# Designing a nanobody against a Xanthomonadaceae DUF695 domain-containing protein

Target: MEDQRGWVLARKETEAGLSLLRLKTMEPEFDFGSFPERFNVIWVFQDPTNVGTPSTLDSEAMKRFEDRVCERVESDNQSILCMVFTEPGYREYVFLSRDIDSFLTVLNTITREPDPYPIEIHHETDSAYEFYNSYAQGIRGAP

Starting nanobody, numbered sequentially like the target: EVQLVESGGGVVQPGGSLRLSCVASRINFKDPRFAWYRQTPGNQRDWLATIGEVQSFQYADSVKGRFTVSRDNAKNTVYLQMNSLRPEDTALYYCRDTHKFYWGQGTLVTVSS

Predicted starting complex, target first:
């Protein structure tokens, strides 16, 4: 019924600097079972402010990275970006992917700029999409 | 039910050292990143340091060179080693799993001149 255009601000905390979770709501018919490979890609800020927020340079580079990755993996329906954490010192992108090698190939291709992107890559097979679902349940229950 | 319990606070003189501990009381210390914060009365919590799995460290400028974060996954524990303490470091100290949006009770550090 609804398409998947709804990014929501799932959490915002300002008492300890800025701590955010943005979450993509999925249509009820979305086939999570086809995307069992979860990647948590963590961008480590290179020049954070004294309170851990990203510099303009990090923000611009992250925007380019996010656009390039999502253009490649979502146009091929290979992966979907479903959550973004922003915390002091880093931003974490959570992708659900069909295939490990395909996703990593995209990342390797994208990191051929003069300097490599400052990312850490974590992978787990999460066939029950438990990571995403643990954050999405509270949102689905709200009007 | 997941809990992070901070300990190791106390009263020290300026220039002294303390090591704070943060113990996960539940089963799953697999989360890749933890952070330390502190708070003084009437102020927001200040971020101090973040630690990832593979020696990925970041520090706020105010504590860089004086504080060191580390972890012992076998003990489900994150540490904050605080050296060259100053009266301005007096605060309630918290640790946090970066995927969780709750705060524990904290551990109090008092640096008395």
């Amino acid at each position: 019924m609804e398409d998947q255009r709804g990014w929501v601000l799932a959490r915002k905390e300002t008492e300890a600097g800025l701590s955010l979770l943005r979450l993509k709501t999925m249509e009820p018919e979305f086939d999570f079972g086809s995307f069992p490979e979860r990647f948590n890609v963590i961008w480590v800020f290179q020049d954070p402010t004294n309170v851990g927020t990203p510099s303009t340079l990090d923000s611009e580079a992250m925007k380019r990275f996010e656009d390039r990755v999502c253009e490649r993996v979502e146009s091929d329906n290979q992966s979907i970006l479903c959550m973004v954490f922003t915390e002091p010192g880093y931003r974490e992108y959570v992708f659900l992917s069909r295939d490990i090698d395909s996703f990593l190939t995209v990342l390797n291709t994208i990191t051929r700029e003069p300097d490599p992107y400052p990312i850490e890559i974590h992978h787990e097979t999460d066939s029950a999409y438990e990571f995403y679902n643990s954050y999405a349940q509270g949102i689905r229950g709200a009007p | 039910e997941v809990q992070l319990v901070e300990s190791g606070g106390g009263v020290v003189q300026p220039g002294g050292s303390l090591r704070l501990s943060c113990v996960a009381s539940r089963i799953n210390f697999k989360d890749p990143r933890f952070a330390w914060y502190r708070q003084t009365p009437g102020n927001q919590r200040d971020w101090l340091a973040t630690i990832g799995e593979v020696q990925s460290f970041q520090y706020a400028d105010s504590v860089k060179g004086r504080f060191t974060v580390s972890r012992d996954n076998a003990k489900n524990t994150v540490y904050l080693q605080m050296n060259s303490l100053r009266p301005e470091d007096t605060a309630l100290y918290y640790c946090r799993d970066t995927h969780k949006f709750y705060w524990g009770q904290g551990t109090l550090v008092t640096v008395s001149s």

Every structure and binding effect described here is computed rather than measured.

## 1. How does the nanobody respond to V54N/F101S?

Prediction: The variant is much less likely to bind, by the model. In the starting binder, V54 in CDR2 has no stable partner, while F101 in CDR3 rests against target R11, L21, F85 and Y135. Losing that aromatic ring may matter, but the variant has no reliable docking position from which to judge. The starting design remains the incumbent.

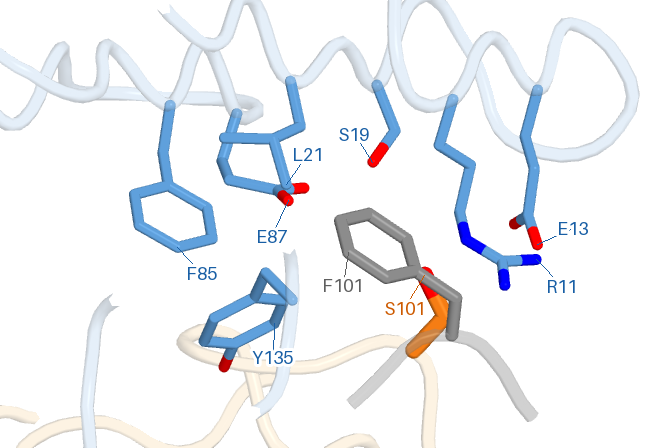
F101S near target R11, L21, F85 and Y135, with the variant laid onto the earlier pose (old side chain gray, new orange, target blue). Each close-up shows one of several predicted models, with close polar atoms joined by dashes; the text goes by what most predictions agree on, which may be fewer bonds.

## 2. What does G52L/H99R do?

Prediction: The pair is expected to enhance affinity greatly. In CDR2, leucine reaches target V44 and Y90, where glycine had no lasting contact. In CDR3, arginine keeps histidine's contacts with target F85 and F131 and turns a hydrogen bond to target E92 into a salt bridge. Both added nonpolar contact and charge pairing could contribute. This variant becomes the incumbent.

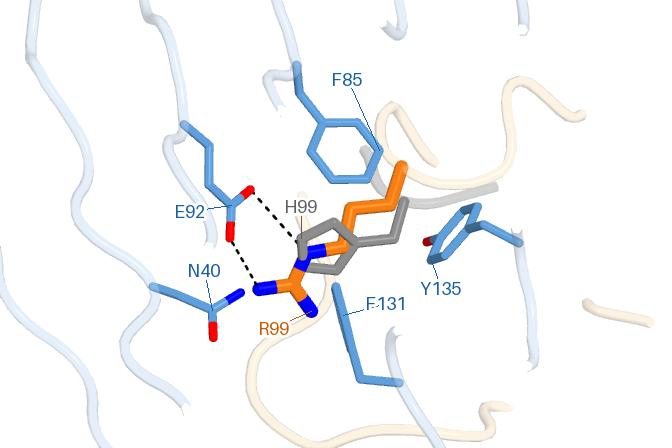
H99R among target F85, E92, F131 and Y135.

## 3. What happens with F57K/F101S?

Prediction: These mutations are computed to be favorable, and both carry forward. Binder position 57 in CDR2 stays out of steady contact. F101 lies against target R11, E13 and S19 in the incumbent, a polar setting that may suit serine, which keeps the R11 contact and hydrogen-bonds to E13. Binder R96 also gains a salt bridge to E13. F101S was part of the unfavorable first variant too, so its effect may depend on the surrounding sequence.

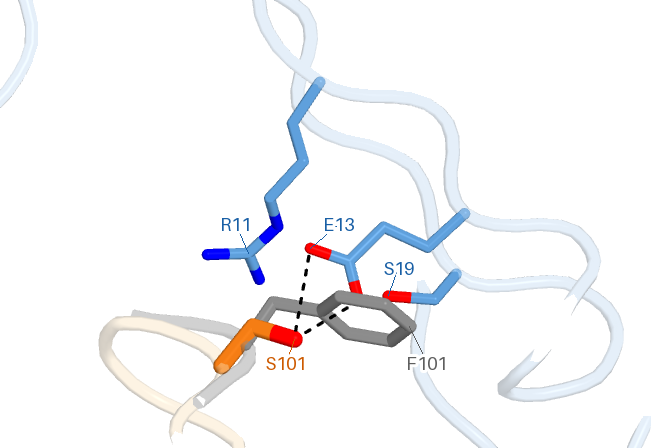
F101S beside target R11, E13 and S19.

## 4. How does L52I/R96Y fare?

Prediction: It is predicted to be deleterious. Isoleucine keeps leucine's contact with target Y90 and adds I42. In CDR3, R96 forms salt bridges with target E13 and E87 and a hydrogen bond to S19, whereas tyrosine only meets target G17. The binder shifts, plausibly because it has lost a charged anchor. The incumbent stays.

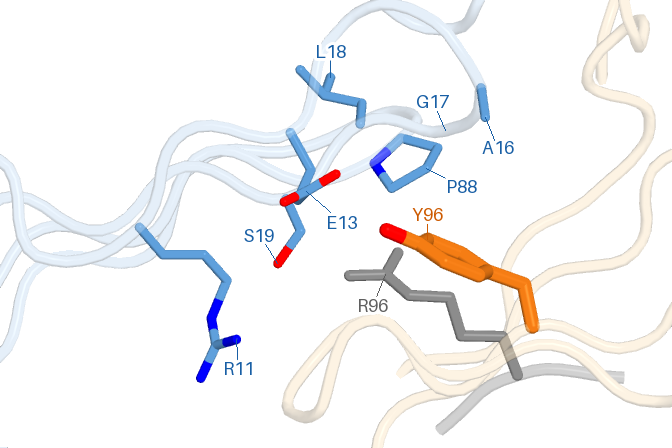
R96Y near target R11, E13, G17 and S19.

## 5. And L52Q/R96A?

Prediction: The model again makes binding less likely. Glutamine still touches target Y90, but alanine holds no steady contact, and the pose moves. Both replacements of binder R96 remove its charge from beside target R11, yet that relief seems not to repay the lost salt bridges. Binder position 52 changes each time, so the cause is not isolated.

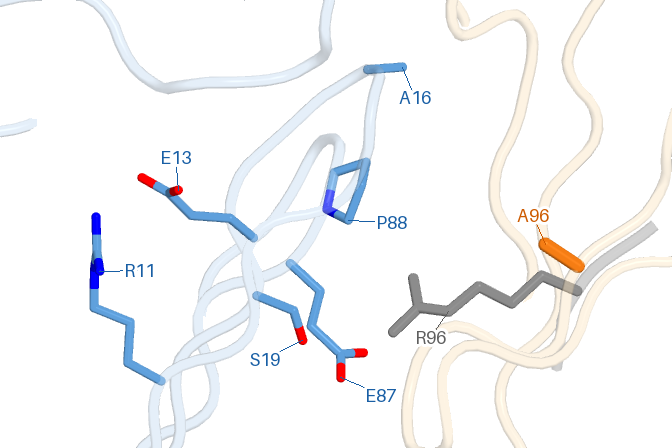
R96A near target E13, S19 and E87.

## 6. What is the effect of S56N/K100E?

Prediction: Affinity is expected to fall. In CDR2, asparagine preserves serine's contact with target V44 and its hydrogen bond to E120. The visible change is in CDR3, where K100 lies along target Y135 and hydrogen-bonds to the side chain and backbone of S134. Glutamate offers just a hydrogen bond to Y135, perhaps a weaker hold on this helix.

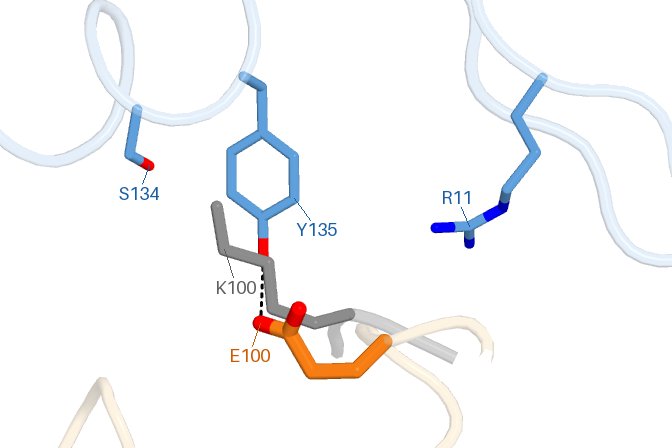
K100E beside target R11, S134 and Y135.

## 7. What follows from T98G/R99M in CDR3?

Prediction: The result is computed to be highly unfavorable. Glycine keeps a backbone hydrogen bond to target R11 but lacks threonine's contact with E87 and hydrogen bond to Y90. Methionine fits against target F85, E92 and F131, yet cannot form arginine's salt bridge with E92. Filling the space is apparently not enough without these polar side-chain bonds.

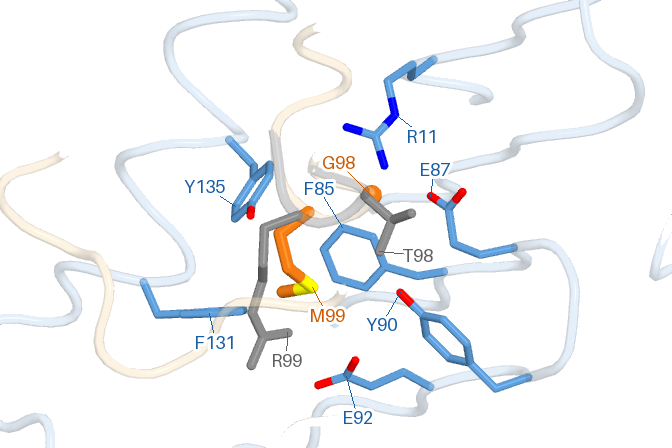
T98G/R99M among target R11, E87, Y90, E92 and F131.

## 8. How does T50I/K100T compare with the incumbent?

Prediction: This variant is far less likely to bind, according to the model. Binder T50 in CDR2 touches target Y90 and hydrogen-bonds to the backbone of P88. Isoleucine retains the Y90 contact but has no hydroxyl for that bond. At binder position 100, the short threonine loses target S134 and Y135 and only grazes R11. Either loss could be costly.

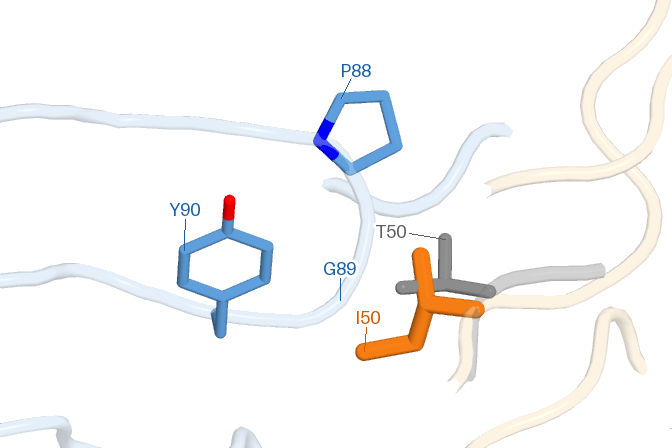
T50I against target P88, G89 and Y90.

## 9. What does R33K/R99W change?

Prediction: A large drop in affinity is expected. In CDR1, lysine keeps R33's salt bridge to target E92 but trades I42 and Y90 for F85 and Y135. Tryptophan gives up R99's bridge to E92 and spreads across target residues including K12, L21 and F85. The binder shifts and CDR2 loses hydrogen bonds to the target backbone, suggesting that the bulky ring gains contact at the expense of overall fit.

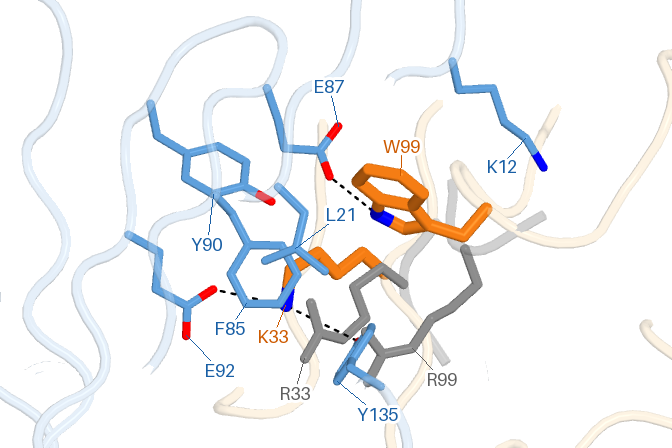
R33K/R99W near target L21, F85, Y90 and E92, with the old binder laid onto the new pose.

## 10. Where does T50S/K100N land?

Prediction: The combination is predicted to be deleterious. Serine preserves the hydrogen bond to target P88 but, lacking threonine's methyl group, loses Y90. Asparagine only brushes target R11 and Y135. Like glutamate and threonine at binder position 100, it misses target S134, which suggests that lysine's reach is useful.

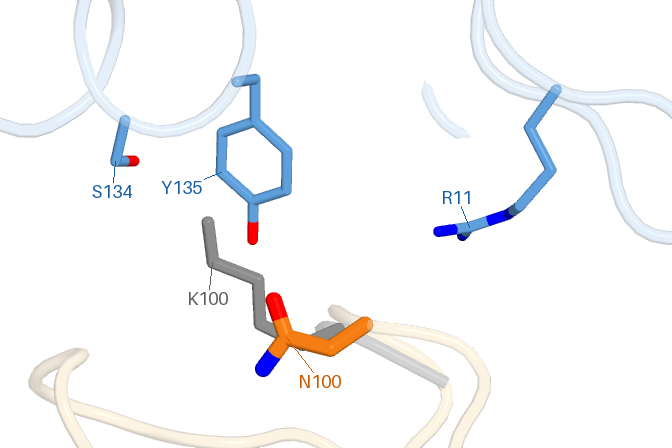
K100N near target R11, S134 and Y135.

## 11. What about D31N/T50I?

Prediction: This pair is computed to be strongly unfavorable. Binder D31 in CDR1 only skims target H122, and asparagine has no steady contact. Isoleucine touches target G89 and Y90 but again loses the P88 hydrogen bond, while binder L52 leaves Y90. Since so little contact changes at position 31, T50I is the likelier cause.

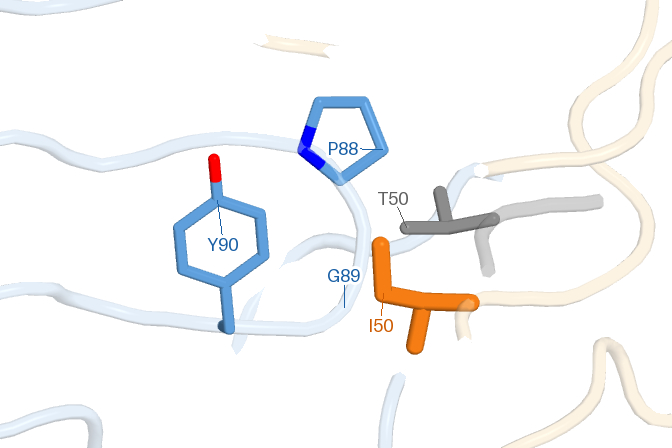
T50I beside target P88, G89 and Y90.

## 12. How does CDR2 take E53P/V54N?

Prediction: The change is predicted to be beneficial, making this the new incumbent. Proline settles against target H122, which glutamate scarcely reached. Where valine had no stable partner, N54 touches target E120 and hydrogen-bonds to it through the binder backbone. Binder L52 also gains target I42. Proline may stiffen the loop while removing a negative charge near E120, though neither mutation can be credited alone.

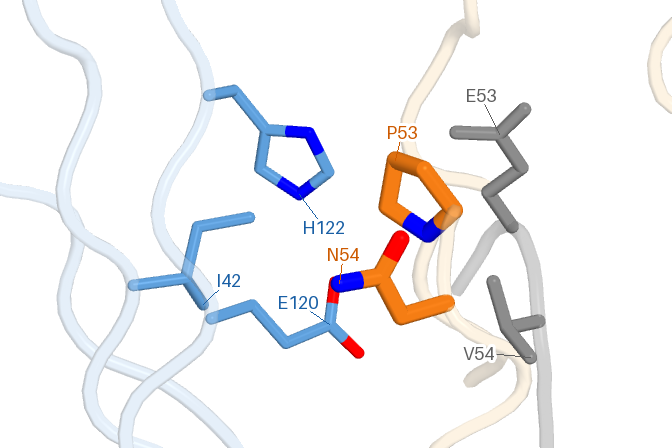
E53P/V54N alongside target I42, E120 and H122.

## 13. What comes of P53V/T98N?

Prediction: The model makes binding much less likely. Valine still meets target H122. Asparagine keeps threonine's contact with target E87 but loses the hydrogen bonds to R11 and Y90, and binder F29 leaves target E130, F131 and S134. Both glycine and asparagine at binder position 98 forfeit the Y90 bond, hinting that threonine's hydroxyl is well placed.

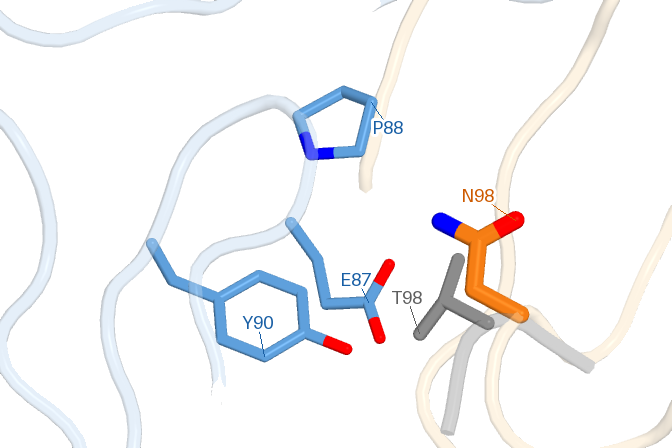
T98N near target E87, P88 and Y90.

## 14. What does K30R/R33K do in CDR1?

Prediction: Affinity is expected to fall sharply, although both charges are preserved. R30 touches target E124 without lysine's salt bridge. K33 keeps arginine's contact with target Y90 and bridge to E92, and adds I42. Elsewhere, binder N54 and R99 lose backbone hydrogen bonds to target E120 and Y135, respectively. These modest changes do not fully explain so large a decline.

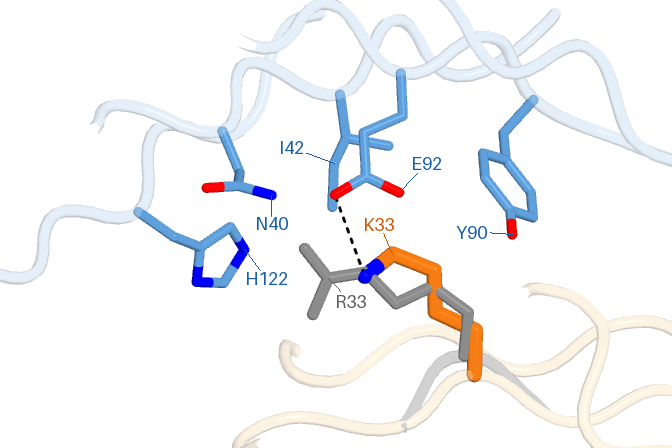
R33K among target I42, Y90 and E92.

## 15. What is the outcome of T50E/S56K?

Prediction: It is predicted to be severely deleterious, and no dependable pose emerges. In the incumbent, T50 hydrogen-bonds to target P88 and touches Y90, while S56 hydrogen-bonds to target E120 and touches V44. Long, charged side chains may not fit these sites, but there are no new contacts to check that against.

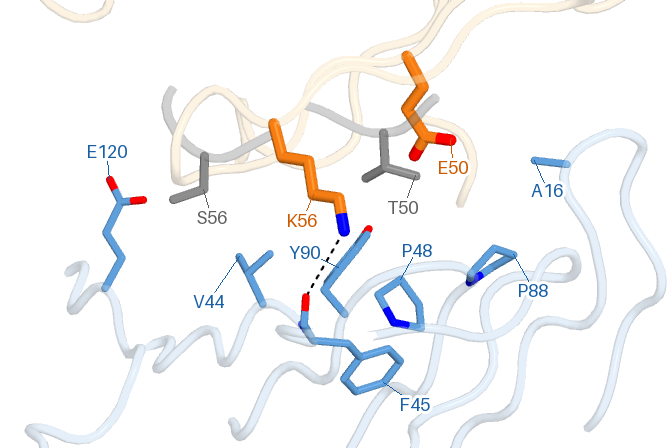
T50E/S56K near target V44, P88, Y90 and E120.

## The best design

Variant 12 is the overall best, carrying G52L/E53P/V54N/F57K/H99R/F101S. It has a confidently modelled interface and is predicted to be much more likely to bind than the starting nanobody.

Final sequence: EVQLVESGGGVVQPGGSLRLSCVASRINFKDPRFAWYRQTPGNQRDWLATILPNQSKQYADSVKGRFTVSRDNAKNTVYLQMNSLRPEDTALYYCRDTRKSYWGQGTLVTVSS

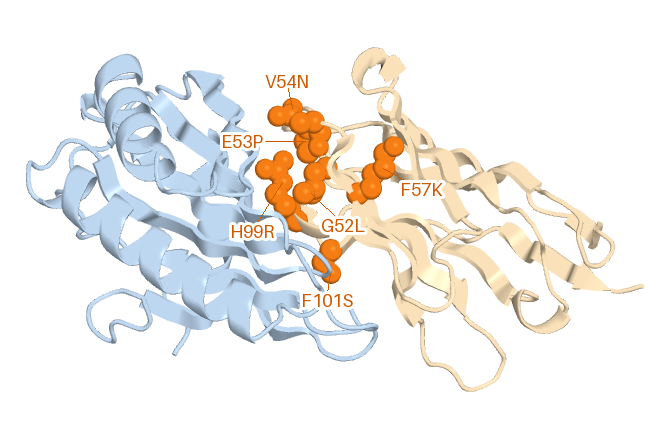
The final complex, with the target pale blue, the binder pale orange and side chains that differ from the start as orange spheres.

## What this target wants

Mutations always came in pairs, so each positional preference is an inference.

The predictions favor positive charges placed against the target's glutamates: binder R96 at E13 and E87, R33 and R99 at E92, and K30 at E124. The rest of CDR3 supplies well-placed polar groups, with T98 bonding to target Y90, the long K100 reaching S134 and Y135, and S101 meeting E13.

In CDR2, they favor leucine at 52 over target I42, V44 and Y90, proline at 53 against H122, and N54 and S56 beside E120. Threonine suits position 50, where it both bonds to target P88 and touches Y90. Binder F29, W47 and Q58, never mutated, extend the interface over the target's helix and loops.

The predictions argue against uncharged replacements for binder R96 or R99, shorter side chains at 100, replacing T50 or T98, and long charged residues at 50 and 56 together. Even exchanging lysine and arginine in CDR1 is disfavored, so the placement of a charge appears to matter as well as its sign.